The target is Csm2, a protein of the CRISPR system from Bacillota. The site addressed here is a helical surface that combines tyrosine and valine side chains with polar and charged ones.

Target sequence: MAILTDENYVDKAERAISLLEKDNKGNYLLTTSQIRKLLSLCSSLYDRSKERKFDELINDVSYLRVQFVYQAGREIAVKDLIEKAQILEALKEIKDRETLQRFCRYMEALVAYFKFYGGKD

Starting minibinder, 68 residues: SQVANILLMRREFAQQVEEDLRDVSEAEANSEDGSEAARRRFQNDRDTIRAFAVQLERSFQGLLARYQ

Backbone model:
């Protein structure tokens, strides 16, 4: 079964956020700025996916994966999110417009749940 | 075209690297922690940024070579 499906990605996003590391005061190590940075990388690709063939976006998807690895290498809280949400595994399953758009909706759900459960700037 | 898209991504990544290096230098300049451990943390972050920049530049060159 794929990491992300239309049936599971919302619940999977909530579960991932529930597992994120917190400091000794109970605050998330991750910040809204950090997770929104990751979403911003997806946003323009999502918009282009509505108008362009997936073959034109293959390099954009590879670049997105590199960007997530880069941010994880710089920020331990981003690495924690990427591991808990299985983002690198999910990125490897992007093979067409449907899987690309589902991944982007998953990123939106992650941001939504992070904010809902009190993520801070 | 694919070449134009690759070149745009390359330019955007180069700009991101410059911004990130500037941000690290600003954070270090504003830090009140002058310890050797703090200096090593800032240098390690710069080294991480530079290592990824070198690696990605090589990847861009490989991708562009496919379209000559």
């Amino acid at each position: 079964m794929a990491i992300l499906t239309d049936e599971n990605y919302v619940d999977k996003a909530e579960r991932a956020i529930s597992l994120l590391e917190k400091d000794n005061k109970g605050n998330y190590l991750l910040t809204t700025s950090q997770i929104r940075k990751l979403l911003s990388l997806c946003s323009s690709l999502y918009d282009r996916s509505k108008e362009r063939k997936f073959d034109e976006l293959i390099n954009d998807v590879s670049y997105l994966r590199v960007q997530f690895v880069y941010q994880a290498g710089r920020e331990i809280a981003v690495k924690d999110l990427i591991e808990k949400a299985q983002i690198l595994e999910a990125l490897k399953e992007i093979k067409d417009r449907e899987t690309l758009q589902r991944f982007c909706r998953y990123m939106e759900a992650l941001v939504a749940y992070f904010k809902f459960y009190g993520g801070k700037d | 075209s694919q070449v134009a898209n690759i070149l745009l991504m390359r330019r955007e990544f180069a700009q991101q690297v410059e911004e990130d290096l500037r941000d690290v230098s600003e954070a270090e300049a504003n830090s009140e922690d002058g310890s050797e451990a703090a200096r090593r943390r800032f240098q390690n972050d710069r080294d991480t940024i530079r290592a990824f920049a070198v690696q990605l530049e090589r990847s861009f060159q490989g991708l562009l070579a496919r379209y000559q």

The binder meets the site with two helices, mainly along the stretch from target Asn59 to Arg74. Each mutant is built on, and compared with, the best design so far, called the template. All structures and outcomes described here are computed predictions, and none has been checked by experiment.

## Positions 9 and 13

Met9 to Lys with Phe13 to Ala comes out far behind in the prediction. In the template, both residues of binder helix 1 lie against target Tyr63, and Met9 also meets target Asn59 and Asp60. The mutant cannot be placed reliably on the target. Loss of nonpolar cover over Tyr63 is a plausible cause, though the two mutations cannot be separated.

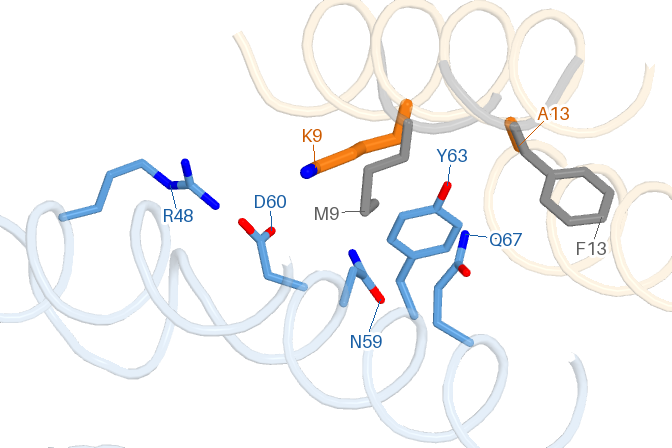
Met9 to Lys and Phe13 to Ala, overlaid on the template's pose near target Asn59, Asp60 and Tyr63, with old side chains gray, new ones orange and target residues blue. In every panel, a dashed line is a polar contact in that particular model; a bond that most other predictions lack is treated as absent in the text.

## Positions 2 and 45

Combining Gln2 to Tyr with Asp45 to Trp puts the mutant far behind. Gln2 hydrogen-bonds to target Asn59 in the template, while Asp45, on helix 2, forms a salt bridge with target Arg74. Bulky rings may fit poorly at one or both ends of the site, but no dependable binding geometry emerges to show which.

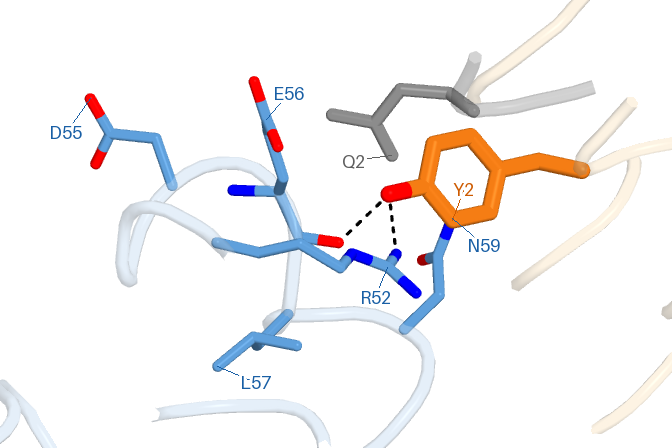
Gln2 to Tyr, near target Asp55, Glu56 and Asn59.

## Positions 56 and 63

Leu56 to Met with Leu63 to Met comes out far ahead and becomes the template. On helix 2, Met56 keeps leucine's contact with target Val66 and adds Val69. Leu63 only grazes target Asn59, whereas Met63 rests against target Ser62. The longer, flexible side chains may reach the surface more easily, although neither can be credited alone.

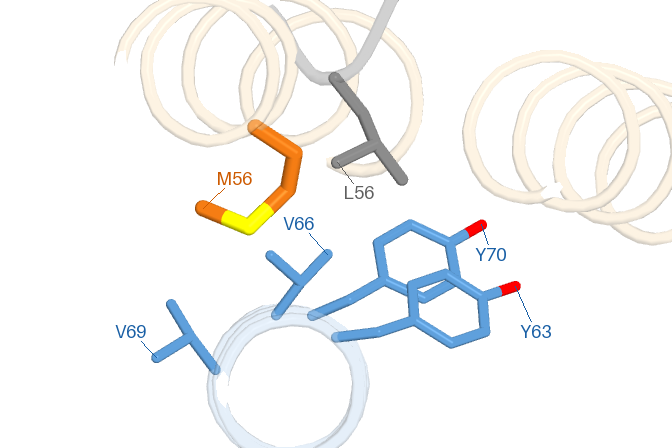
Leu56 to Met, near target Tyr63, Val66, Val69 and Tyr70.

## Position 13

Phe13 to Met comes out about level and is not kept. In this template the ring lies on target Val66 and Tyr70; methionine meets Tyr63, Gln67 and Tyr70. Among other shifts, the backbone of binder Met9 gains a hydrogen bond to target Tyr63, while binder Gln16 loses its bond to target Gln67. Gains and losses appear to cancel.

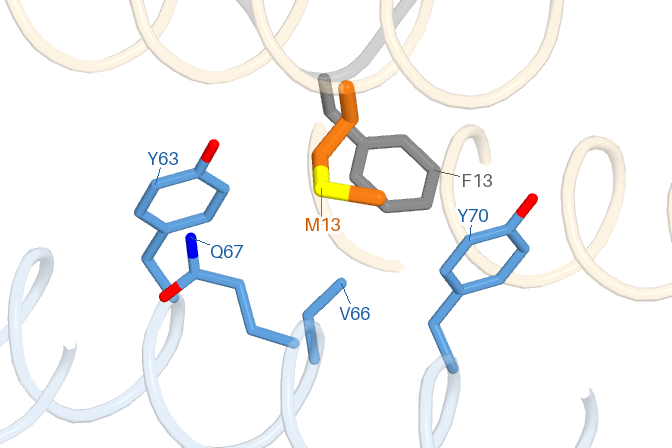
Phe13 to Met, with target Tyr63, Val66, Gln67 and Tyr70.

## Positions 56 and 57

With Met56 to Leu and Glu57 to Asp, the mutant comes out ahead, and both mutations are carried forward. The restored leucine holds target Val66 and Val69, as methionine does, and adds Tyr70. Neither acid at position 57 touches the target steadily, and binder Phe52 and Phe60 lose some packing, so the contacts explain the gain only partly. Met56 appears dispensable, which suggests that Met63 underlies the earlier advance.

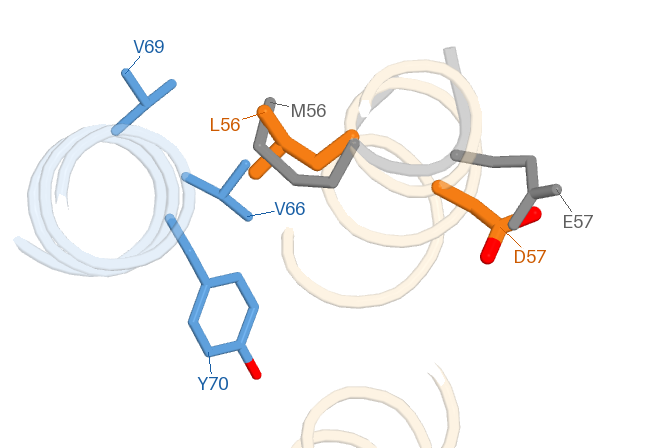
Met56 to Leu and Glu57 to Asp, with target Val66, Val69 and Tyr70.

## Position 20

Asp20 to Gln falls far behind in the prediction. This helix 1 aspartate sits against target Tyr70 and Arg74, hydrogen-bonding to the first and forming a salt bridge with the second. Glutamine can form hydrogen bonds but has no charge to pair with arginine, which may be why the mutant finds no reliable placement.

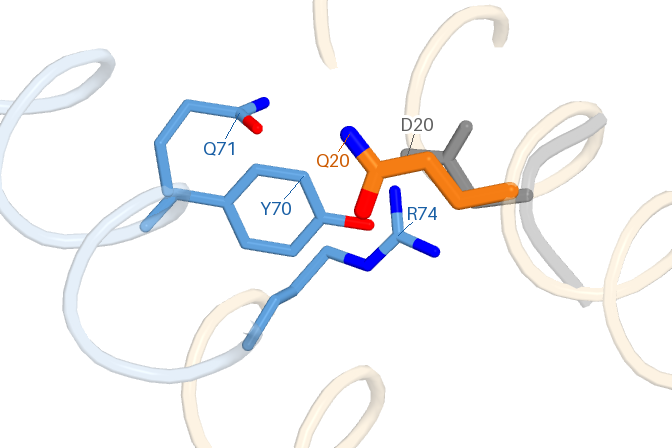
Asp20 to Gln, overlaid on the template's pose near target Tyr70, Gln71 and Arg74.

## Positions 48 and 49

Thr48 to Ile together with Ile49 to Leu comes out behind. Thr48 brushes target Gly73, and its replacement makes no lasting contact. Ile49 spans target Tyr70 and Arg74, but leucine keeps only Tyr70. The shifted branch point may cost useful packing on the arginine, though position 48 could also contribute.

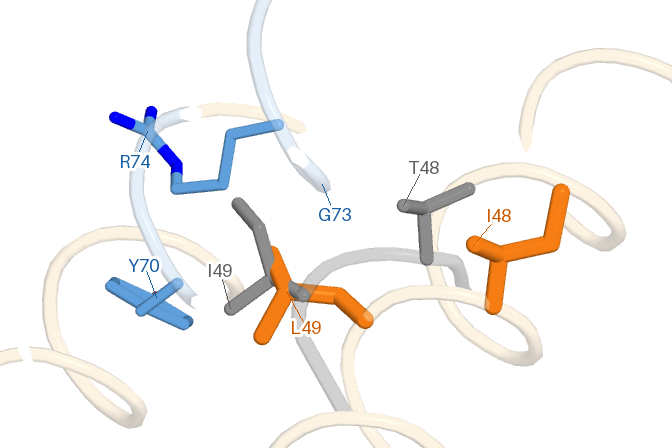
Ile49 to Leu and Thr48 to Ile, near target Tyr70, Gly73 and Arg74.

## Position 52

Phe52 to Leu comes out ahead and joins the template. The ring on helix 2 contacts target Val69 and Gly73, whereas leucine meets Tyr70, Gly73 and Arg74. Glycine leaves a shallow space on the target helix, and the smaller side chain probably settles more closely there, between tyrosine and arginine.

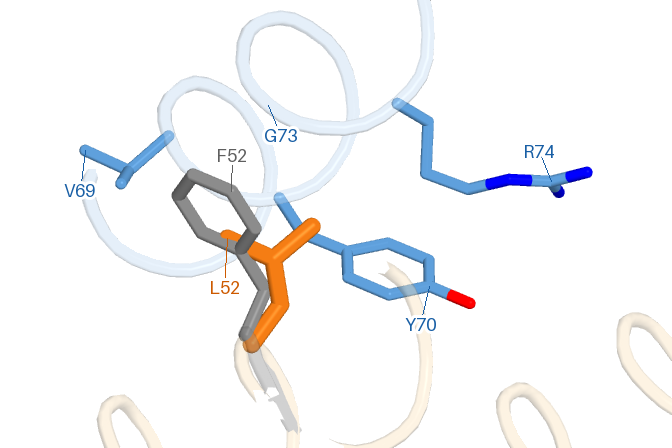
Phe52 to Leu, with target Val69, Tyr70, Gly73 and Arg74.

## Position 16

Gln16 to Ile leaves the prediction about level, and the template stands. Glutamine hydrogen-bonds to target Gln67 and leans on Tyr70; isoleucine only skims these and Tyr63. A hydrogen bond appears between binder Arg66 and target Asn59. Either it compensates, or the glutamine's contacts contribute little.

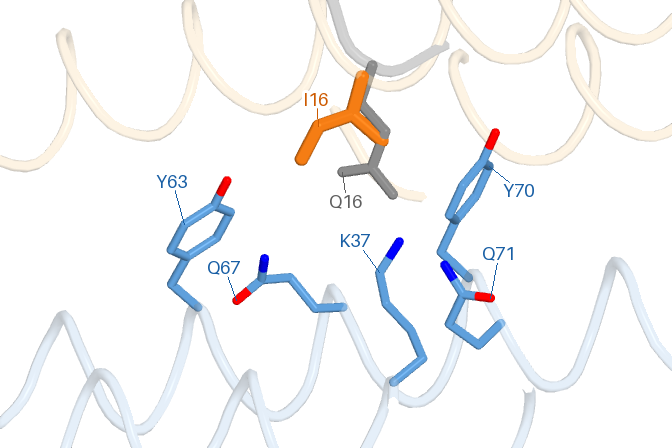
Gln16 to Ile, near target Tyr63, Gln67 and Tyr70.

## Position 20 again

The Asp20 to Phe mutant comes out far behind. A phenyl ring can reproduce neither the hydrogen bond to target Tyr70 nor the salt bridge to Arg74, and the modelled complex is too uncertain to interpret. As with glutamine, the missing charge is a likely cause, perhaps compounded by bulk.

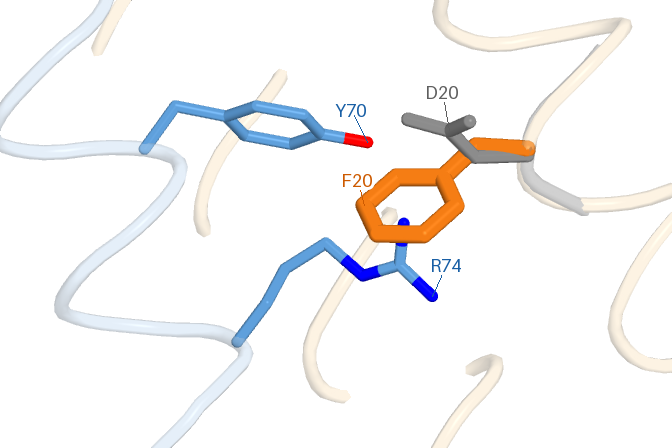
Asp20 to Phe, overlaid on the template's pose beside target Tyr70 and Arg74.

## Positions 20 and 49

Pairing Asp20 to Ile with Ile49 to Gln leaves the mutant behind. Ile20 still lies against target Tyr70 and Arg74, but without aspartate's polar bonds. Gln49 keeps the Arg74 contact and exchanges packing on Tyr70 for a hydrogen bond, while binder Leu52 loses touch with Arg74. The new bond may soften the loss of Asp20, but nothing replaces the charge.

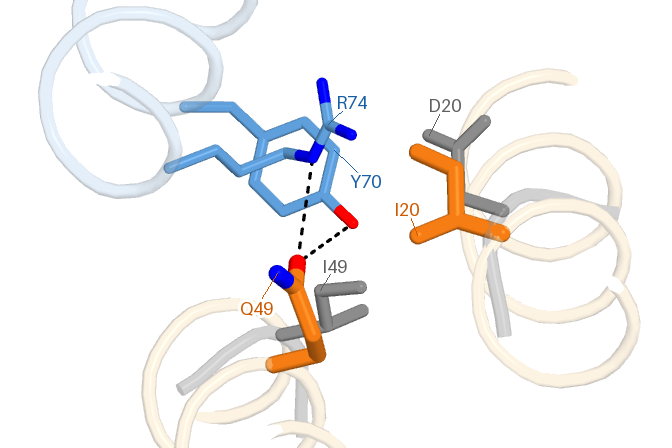
Asp20 to Ile and Ile49 to Gln, with target Tyr70 and Arg74.

## Position 2

Gln2 to Met comes out roughly even and is not retained. The hydrogen bond to target Asn59 gives way to packing against target Glu56, and binder Arg66 bonds to Asn59 instead. This edge of the interface seems able to rearrange around a flexible side chain.

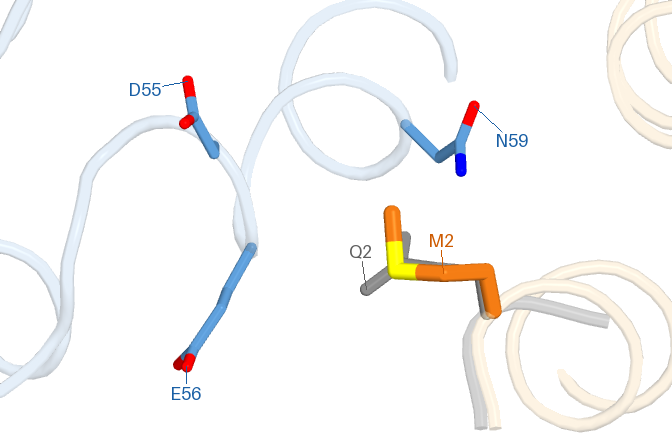
Gln2 to Met, near target Asp55, Glu56 and Asn59.

## Positions 13 and 52

Phe13 to Trp with Leu52 to Gly lands far behind. Phe13 packs against target Val66 and Tyr70, yet the larger tryptophan only grazes Tyr63 and Tyr70. Gly52 gives up nearly all of leucine's contact with target Tyr70, Gly73 and Arg74, and may also destabilize helix 2. Binder Gln16 loses its hydrogen bond as well. Either mutation could account for the decline.

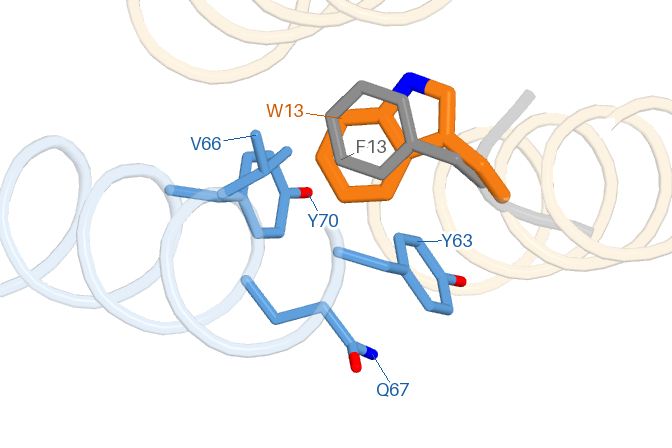
Phe13 to Trp, with target Tyr63, Val66, Gln67 and Tyr70.

## Positions 48 and 56

The mutant carrying Thr48 to Ser and Leu56 to Tyr comes out behind. Serine loses threonine's faint contact with target Gly73. Tyrosine retains target Val69 and Tyr70 but loses Val66, suggesting that it fits this nonpolar patch less well, though its effect is not isolated. Elsewhere, binder Arg66 gains a bond to target Asn59, and binder Gln16 loses its bond to target Gln67.

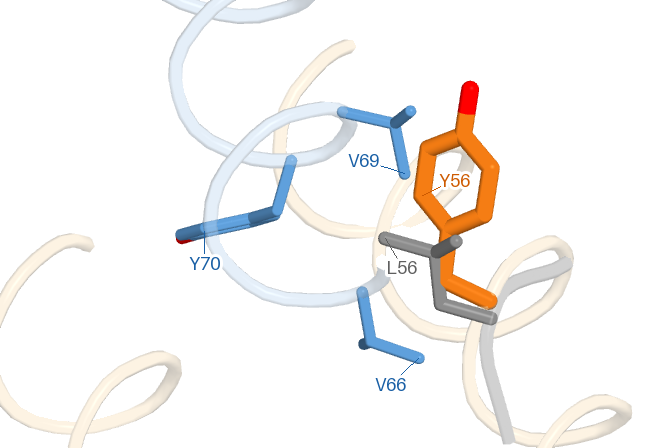
Leu56 to Tyr, near target Val66, Val69 and Tyr70.

## Positions 12 and 49

Glu12 to Arg with Ile49 to Tyr comes out about level, and neither is kept. Position 12 hardly reaches target Tyr63 with either charge. Tyr49 loses target Tyr70 but holds Arg74, and binder Arg66 again bonds to target Asn59. Set beside the Leu49 mutant, this hints that the arginine is the more valuable partner for position 49.

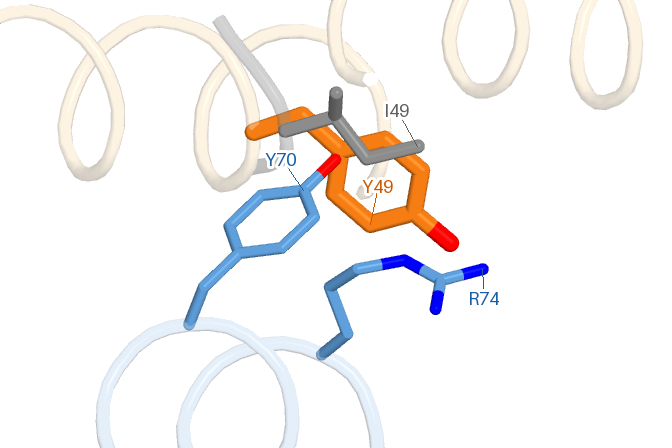
Ile49 to Tyr, beside target Tyr70 and Arg74.

## Positions 12 and 60

Glu12 to Asp with Phe60 to His comes out behind in the prediction. Position 12 stays marginal. Phe60 covers target Tyr63 and Val66, whereas the smaller, more polar histidine keeps only Tyr63. That loss may outweigh new contacts from binder Phe13 to target Tyr63 and from binder Arg66 to target Asn59, although Asp12 could share the cost.

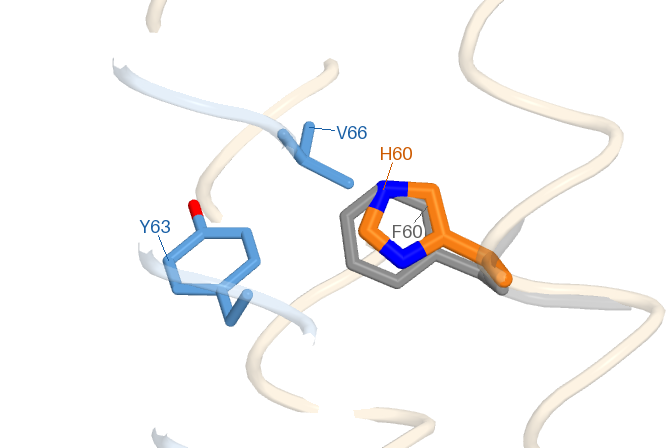
Phe60 to His, with target Tyr63 and Val66.

## The design and its site

The best design of the series comes out far ahead of the start, with a confidently predicted interface. It carries Phe52 to Leu, Glu57 to Asp and Leu63 to Met.

Final sequence: SQVANILLMRREFAQQVEEDLRDVSEAEANSEDGSEAARRRFQNDRDTIRALAVQLDRSFQGMLARYQ

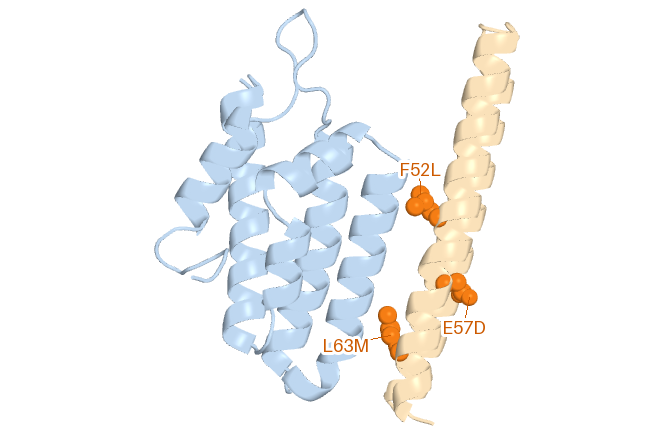
The whole final complex, with the target pale blue, the binder pale orange and side chains that differ from the start as orange spheres.

The predictions favor a binder that covers the target from Tyr63 to Gly73 with nonpolar side chains and offers an acid to Arg74. Binder Asp20 supplies that charge and also bonds to target Tyr70; every mutant replacing it falls behind. The nonpolar face is best served by binder Met9, Phe or Met at 13, Leu at 52 and 56, and Phe60, with Ile or Tyr at 49 reaching target Arg74. Met63 probably helps by extending this face to target Ser62.

The hydrogen bonds of binder Gln2 and Gln16 appear replaceable. The predictions disfavor a neutral residue at 20 and prefer leucine to phenylalanine at 52. Less certainly, since the evidence comes from paired mutations, they argue against Lys at 9, Ala or Trp at 13, Leu at 49, Gly at 52, polar rings at 56 or 60, and large aromatics at 2 or 45.